Designing a nanobody against a Fis-like DNA-binding protein

The surface this nanobody covers is made of helices and their adjoining loops, with aromatic and aliphatic side chains lying among charged ones. It belongs to a putative Fis-like DNA-binding protein from Pseudomonadota.

The target sequence: MALKKQNSESQSKSKKSLSSHVKKAMKKYYQDLNSVEPNGVYDFVMGEVEPELLIATMRFAKNNQSKAAKYLGLNRATLRKKLLKYKIHSDL

The starting binder, a 116-residue nanobody: QLQLVESGGGLVQAGGSLRLSCTASGSVSFMGWFRQGPGKEREFVAYINVNNGKIYYADSVKGRFTISRDNAKNTLYLQMNSLKSEDTAVYYCAAIASLFGGDLVWGKGTRVTVSS

The predicted pose of the binder on its target:
Amino acid sequence: MALKKQNSESQSKSKKSLSSHVKKAMKKYYQDLNSVEPNGVYDFVMGEVEPELLIATMRFAKNNQSKAAKYLGLNRATLRKKLLKYKIHSDL
Amino acid sequence: QLQLVESGGGLVQAGGSLRLSCTASGSVSFMGWFRQGPGKEREFVAYINVNNGKIYYADSVKGRFTISRDNAKNTLYLQMNSLKSEDTAVYYCAAIASLFGGDLVWGKGTRVTVSS
Repeated sequence: MALKKQNSESQSKSKKSLSSHVKKAMKKYYQDLNSVEPNGVYDFVMGEVEPELLIATMRFAKNNQSKAAKYLGLNRATLRKKLLKYKIHSDL
Repeated sequence: QLQLVESGGGLVQAGGSLRLSCTASGSVSFMGWFRQGPGKEREFVAYINVNNGKIYYADSVKGRFTISRDNAKNTLYLQMNSLKSEDTAVYYCAAIASLFGGDLVWGKGTRVTVSS
């Protein structure tokens, strides 16, 4: 009870958790669409988040793709595809 | 607040072409075209995910319509070729600055009429 109440107050007060932000954003997005059917929602949502994760990890890895892939838990080919998709280059 | 300005609608004969444009007042993460034909629900036509450059088309327009974007001008274009009477609709631009904290904004629409 106390832990749940404390988490609720923190969430309500600041709305800082990533999951809370995603929940609120998706609720609003689908409301704004009204009855219009959306397309490509997965890539849209991930496109708001995933590039920042990749950029931060590449910086930490000093632009070493092999190290960045290891840190992310991805194989190098997968990381390379994602970097190309978002146009993230080693000399950024 | 994000604002959208559309242009390019008009009357065209079947088989003809039109080019619509939509300029956003600021940066967007999503920008696309929807349409509403007479007596129909508003439906998806085409959009671009600005974050990854991926483009989506409705099946009914694939191969005939092409979207492109001028990032410097924040302008989205819809090149409509081989137009059919079924393409007659009000075409709406829609955009969002960011999924997190932004609103989905709709333009006023531009009318496209395809005569047979």

All structures and outcomes here are predictions, with no laboratory measurements behind them. Residues are numbered sequentially along each chain, without an antibody scheme. Each trial makes substitutions in the best design so far, called the current lead, and is compared with it.

1. What does F30R/L99I/D103S do to the starting design? The variant outperforms it in silico and becomes the current lead. The start has no reliable placement on the target, whereas the new Arg30 hydrogen-bonds to target Tyr29 and the Asn39 backbone and rests against Phe44. Binder Ile99 nestles among target Ala25, Met26, Tyr29 and Phe44, with a backbone hydrogen bond to Glu48, and binder Ser103 hydrogen-bonds to target Lys28. Pairing hydrophobic packing with polar anchors plausibly defines a pose, though no single substitution can take the credit.

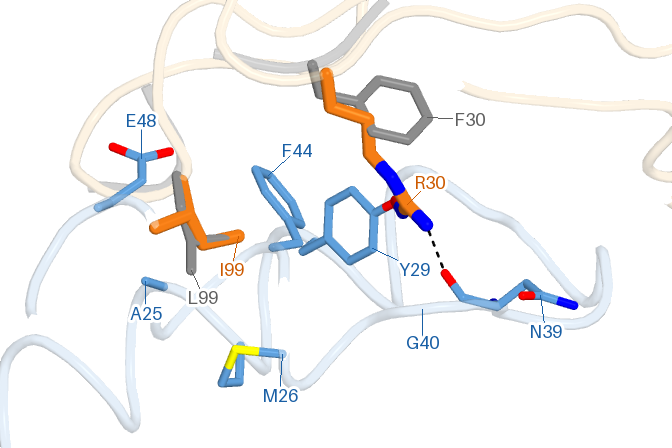
L99I and F30R near target Tyr29, Phe44 and Glu48, with old side chains gray, new ones orange and target residues blue. Here and below, any dashes link polar atoms that lie close in one sampled model; some don't hold up in repeat predictions, and the text doesn't count them.

2. How does Y47F/N52H fare? It outperforms the current lead in silico, and both substitutions are carried forward. Without its hydroxyl, binder residue 47 gives up hydrogen bonding to the target backbone at Asn39 and Gly40. His52 keeps its predecessor's contacts with target Lys85 and Tyr86 and adds a hydrogen bond to the Asp43 backbone. Binder Asn49 shifts its own bond from that backbone to target Gly40 and meets Phe44, so the rearrangement may repay the loss.

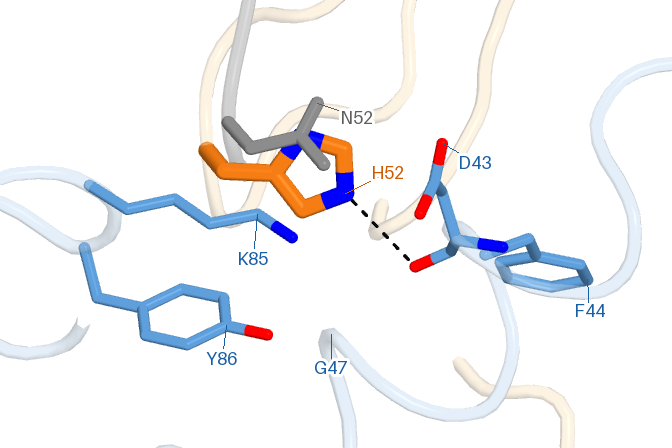
N52H beside target Asp43, Lys85 and Tyr86.

3. What comes of Y56F/S103G? It ranks about level in silico, so the current lead stays. Binder residue 56 trades a hydrogen bond to target Asp43 for packing, while Gly103 loses the serine's bond to target Lys28. Binder Asn49 and His52 pick up bonds to the target's Asp43 side chain, which may compensate.

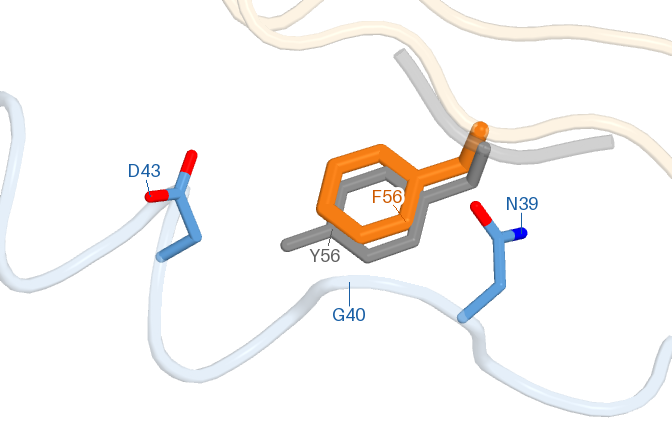
Y56F near target Asn39, Gly40 and Asp43.

4. Where does R30Y/N51S/H52N land? This variant underperforms in silico. Tyr30 still lies against target Phe44 but lacks arginine's hydrogen bonds to Tyr29, Asn39 and Gly40. Binder Ser51 and Asn52 also lose the bonds to the target backbone at Gly47 and Asp43, respectively. The thinner polar network is a likely cause.

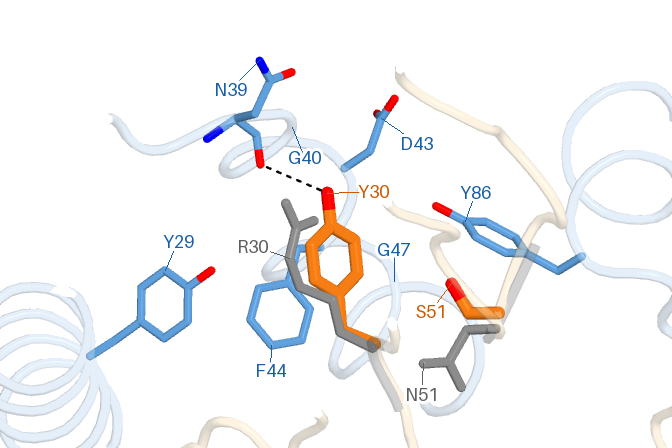
R30Y and N51S with target Tyr29, Asn39, Phe44 and Gly47.

5. What happens with R30F/N49F? In silico, the pair underperforms the current lead. Both new rings touch target Phe44, and binder Phe49 also covers target Gly40 and Asp43. Neither can supply the hydrogen bonds of the side chain it replaces, and here the added packing apparently falls short of making up for them.

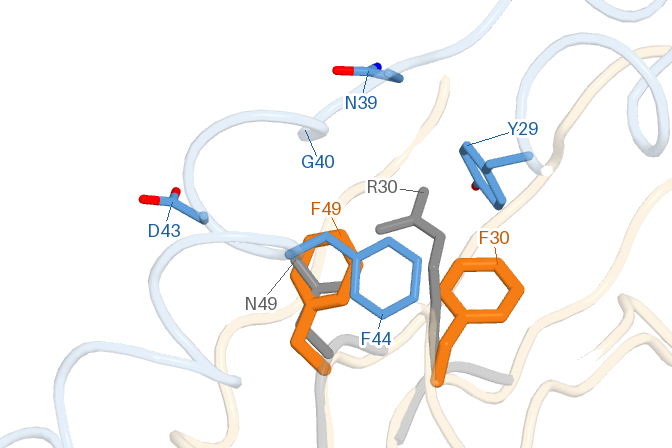
R30F and N49F around target Gly40, Asp43 and Phe44.

6. What if R30F/I99L/S103D restores these starting residues? The result underperforms by a wide margin in silico. The binder no longer docks convincingly, where Arg30, Ile99 and Ser103 had engaged target Tyr29, Phe44 and Lys28 between them. This supports the trio as a group without separating its members.

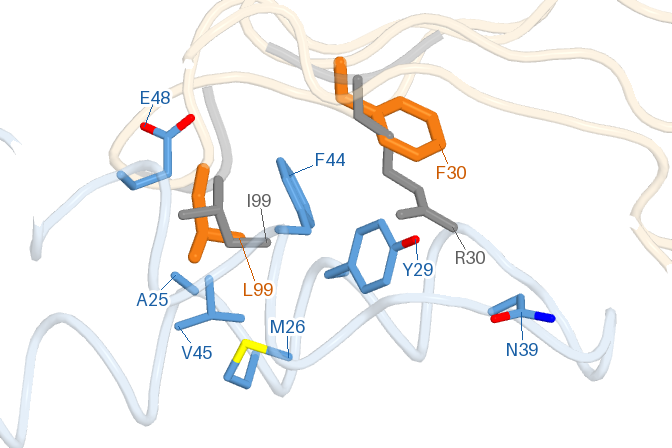
I99L and R30F near target Ala25, Tyr29, Phe44 and Glu48.

7. How does F100M/G102Y compare? It underperforms heavily in silico, and its placement becomes uncertain. In the current lead, Phe100 sits on a hydrophobic patch of target Val22, Ala25 and Val49, while binder Gly102 just grazes target Lys28. Losing the flat ring, adding bulk at the glycine, or both could unsettle this binder loop.

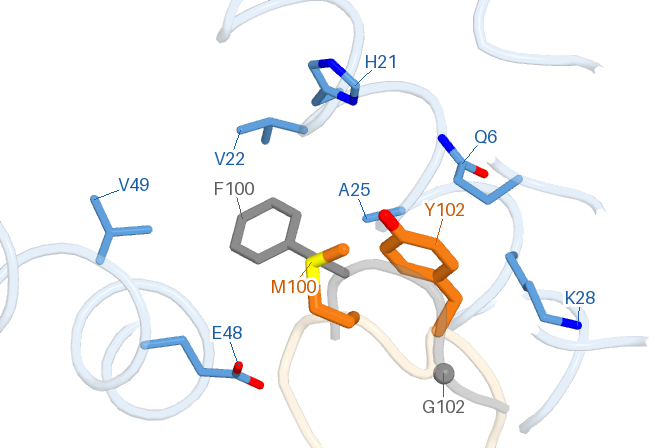
F100M and G102Y, laid onto the earlier design's pose, near target Val22, Ala25, Lys28 and Val49.

8. What is the effect of R30S/I96L/S98Y? The combination underperforms in silico. Short Ser30 hardly reaches target Phe44 and makes none of arginine's hydrogen bonds. Binder Leu96 keeps contact with target Phe44 but loses Tyr29, and binder Tyr98 leans on target Glu48 where serine had hydrogen-bonded to it. Any of these losses could contribute.

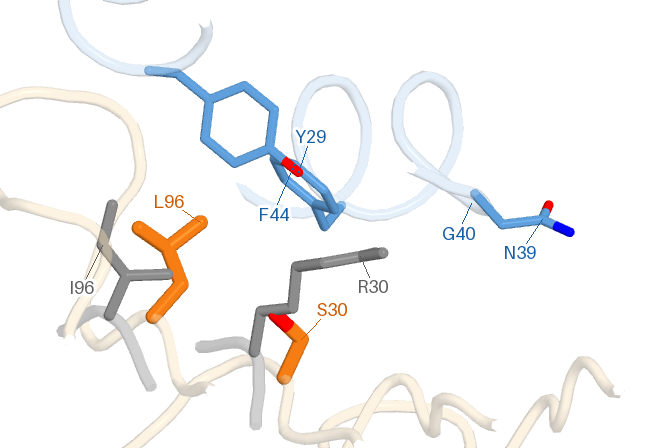
R30S and I96L beside target Tyr29, Asn39 and Phe44.

9. What about S29Y/N51Y/F100P? In silico it underperforms severely, with no dependable pose. The substitutions remove binder Ser29, which hydrogen-bonds to target Glu48, and binder Asn51, which bonds to the target's Gly47 backbone. Tyrosines may crowd those spots, while proline takes away the binder's Phe100 ring and constrains the loop.

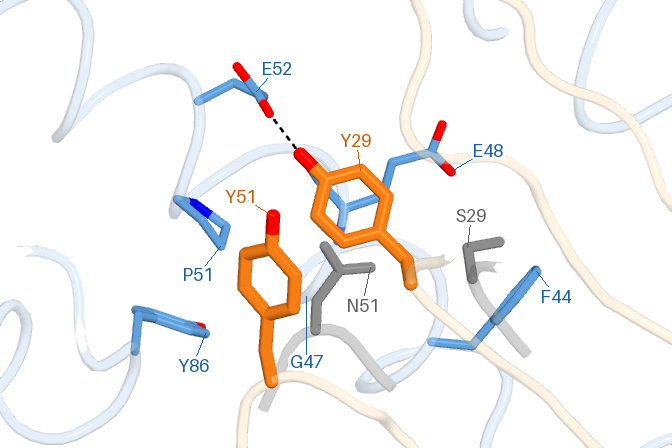
N51Y and S29Y near target Gly47, Glu48 and Pro51.

10. How does R30Y/H52N do with binder Asn51 left in place? It underperforms the current lead in silico. As in trial 4, Tyr30 retains only its contact with target Phe44, and binder Asn52 lets go of target Asp43. N51S is therefore not needed for a decline, although the other two substitutions remain entangled.

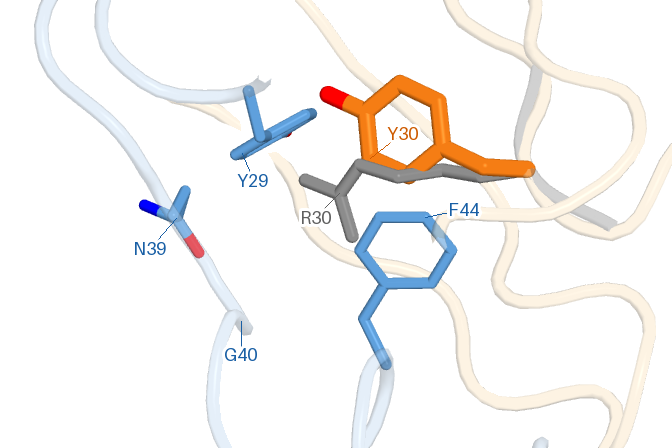
R30Y with target Tyr29, Asn39, Gly40 and Phe44.

11. What follows from N49K/N51H/F100V? The design greatly underperforms in silico and cannot be placed with confidence. Binder Asn49 and Asn51 had hydrogen-bonded to the target backbone at Gly40 and Gly47, and larger replacements may not fit that geometry. Valine also offers less surface than phenylalanine to the patch around target Val22.

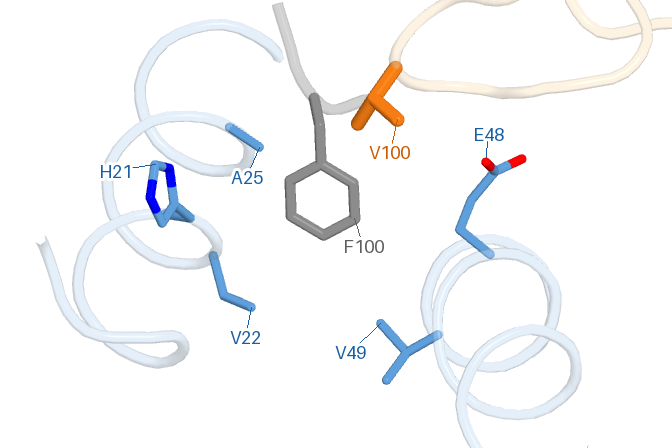
F100V facing target Val22, Ala25 and Val49.

12. Where does K54R/L104Y leave the binder? It underperforms sharply in silico, and no trustworthy complex emerges. In the current lead, Lys54 forms a salt bridge with target Asp43, and binder Leu104 lies against target Asp32 and Leu33. Arginine preserves the charge, so shape or bulk at either position may be the problem, but the contacts cannot settle it.

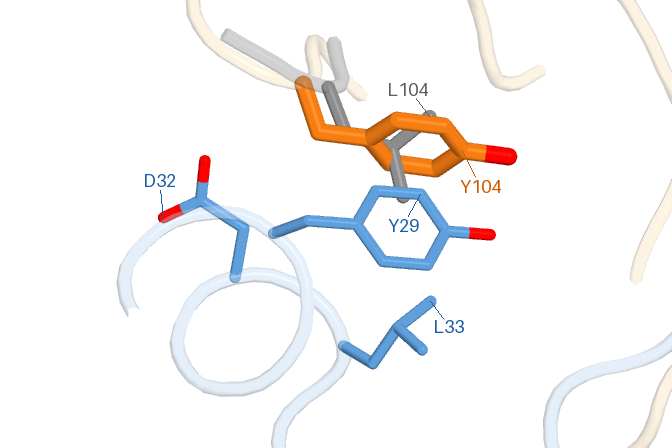
L104Y beside target Tyr29, Asp32 and Leu33.

13. What does N51A/G102D bring? This pair underperforms by a long way in silico, leaving the pose unresolved. Alanine cannot make Asn51's hydrogen bond to the target's Gly47 backbone. An aspartate near target Lys28 might look attractive, but the binder loop may need glycine's small size or flexibility there.

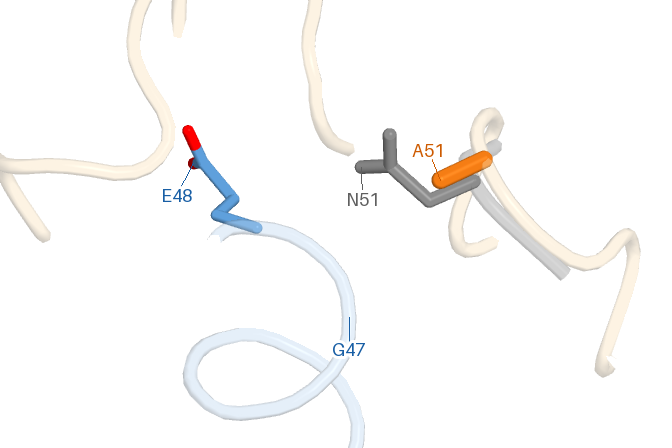
N51A, laid onto the earlier design's pose, next to target Gly47 and Glu48.

14. How does the binder respond to Y56R/L104D? It underperforms drastically in silico and finds no convincing position. Binder Tyr56 had rested on target Gly40 and hydrogen-bonded to Asp43, a fit arginine may not reproduce despite its complementary charge. Binder Asp104 would replace leucine's packing with a negative charge near target Asp32, possibly repelling it.

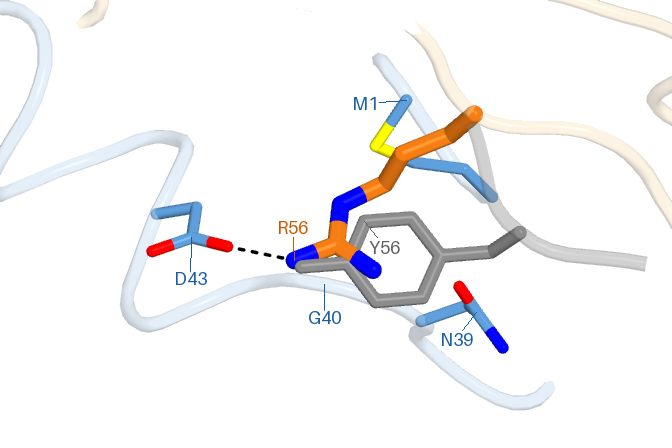
Y56R near target Asn39, Gly40 and Asp43.

15. What results from N49F/K54F? The variant outperforms by a wide margin in silico and becomes the current lead. Phe49 trades a hydrogen bond for packing across target Phe44, Gly47 and Glu48, and binder Phe54 trades a salt bridge for packing against target Asp43 and Lys85. Binder Arg30 also rearranges, dropping its bond to target Tyr29 for one to the Phe44 backbone and a salt bridge with Glu48, which binder Ser29 releases. N49F also appears in trial 5, so any benefit from it seems to depend on keeping Arg30, adding Phe54, or both.

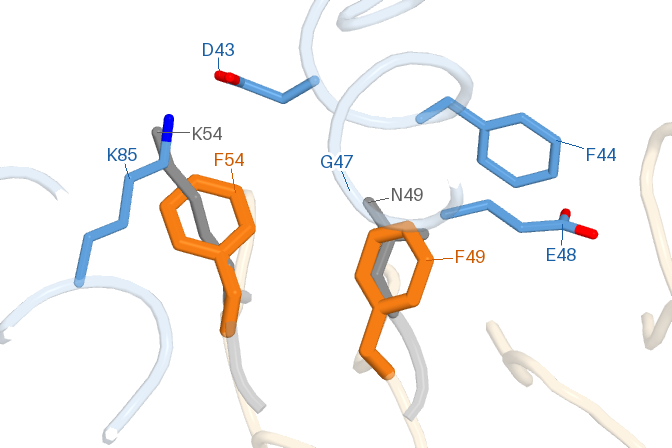
N49F and K54F, with the old binder laid onto the new pose, near target Asp43, Phe44, Glu48 and Lys85.

16. How does S98R/S103G turn out? In silico, it underperforms the current lead heavily. Binder Ser98 had hydrogen-bonded to target Glu48, whereas arginine finds no lasting partner despite its positive charge. Gly103 again loses the bond to target Lys28. S103G is tolerated in trial 3, which casts suspicion on S98R, though the background differs.

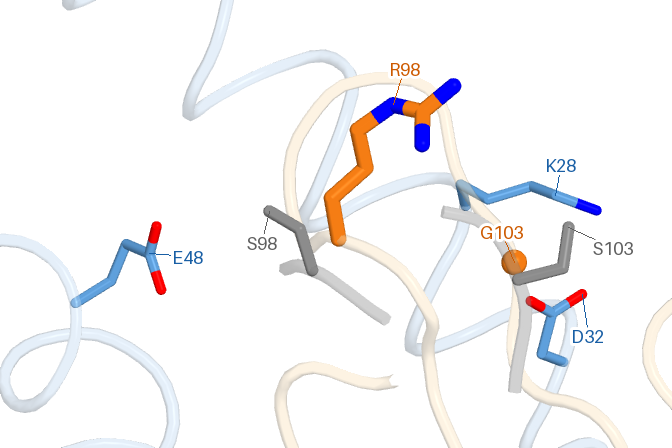
S103G and S98R with target Lys28, Asp32 and Glu48.

17. What difference does F49L/F54L make? The leucine version greatly underperforms in silico. Leu49 merely brushes target Asp43 and Gly47, losing the ring's contact with Phe44 and Glu48, while binder Leu54 keeps target Lys85 but loses Asp43. Hydrophobicity alone seems insufficient, and a broad aromatic face probably matters at one or both positions.

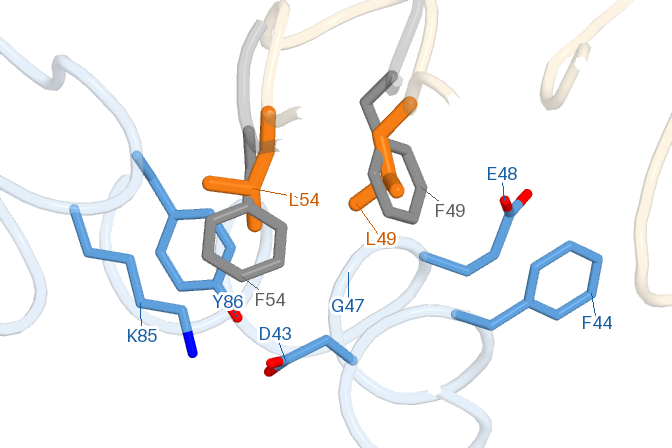
F49L and F54L near target Asp43, Phe44, Gly47 and Lys85.

18. What does R30F/F47Y/F49Y yield? It underperforms severely in silico, with no credible docking. Phe30 cannot form arginine's salt bridge to target Glu48. Binder Phe47 and Phe49 both lie against target Phe44 in the current lead, and added hydroxyls may be hard to accommodate there.

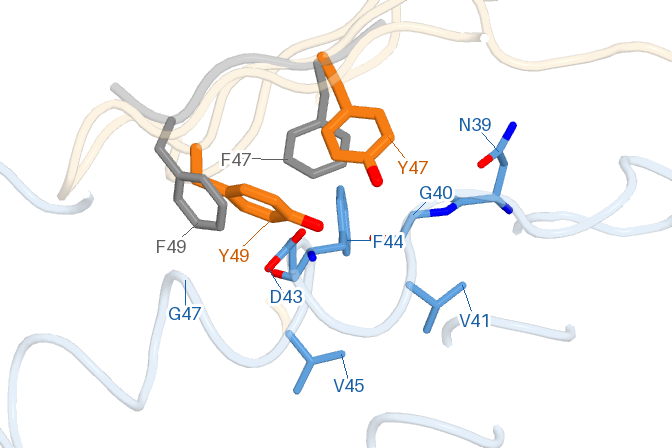
F49Y and F47Y, laid onto the earlier design's pose, near target Asp43, Phe44 and Gly47.

The best design overall comes from trial 15 and carries F30R/Y47F/N49F/N52H/K54F/L99I/D103S. It far outperforms the start in silico, and its interface is predicted with confidence.

Its sequence: QLQLVESGGGLVQAGGSLRLSCTASGSVSRMGWFRQGPGKEREFVAFIFVNHGFIYYADSVKGRFTISRDNAKNTLYLQMNSLKSEDTAVYYCAAIASIFGGSLVWGKGTRVTVSS

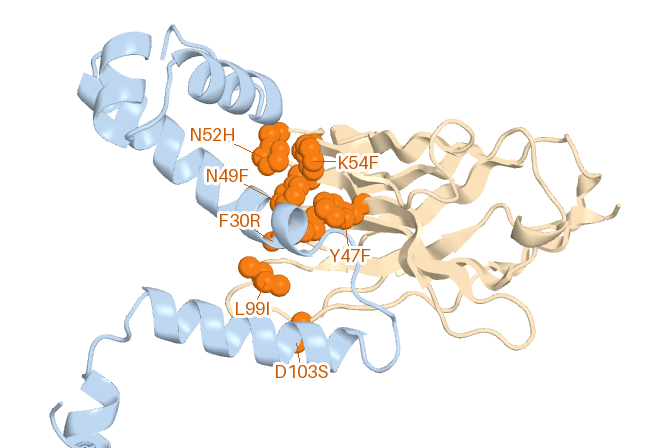
The whole final complex, with the target pale blue, the binder pale orange and side chains that differ from the start as orange spheres.

The predictions favor a binder that surrounds target Phe44 with nonpolar surface and offers polar partners to neighboring Glu48. Binder Phe47, Phe49, Ile96 and Ile99 provide the packing, Ser98 and the Ile99 backbone provide hydrogen bonds, and Arg30 serves both roles with its long, positively charged side chain.

Around that center, they favor aromatic rings: binder Phe100 on target Val22, Ala25 and Val49, binder Phe54 against target Asp43 and Lys85, and binder His52 by target Pro51 and Tyr86. At the edge, binder Ser103 hydrogen-bonds to target Lys28, and binder Leu104 rests on target Asp32.

The predictions argue against replacing binder Arg30, Asn51 or Phe100, swapping the rings at 49 and 54 for leucines, enlarging Ser98 or Gly102, and introducing charges at 56 and 104. Because these substitutions all come in combinations, the advice for any one position remains an inference.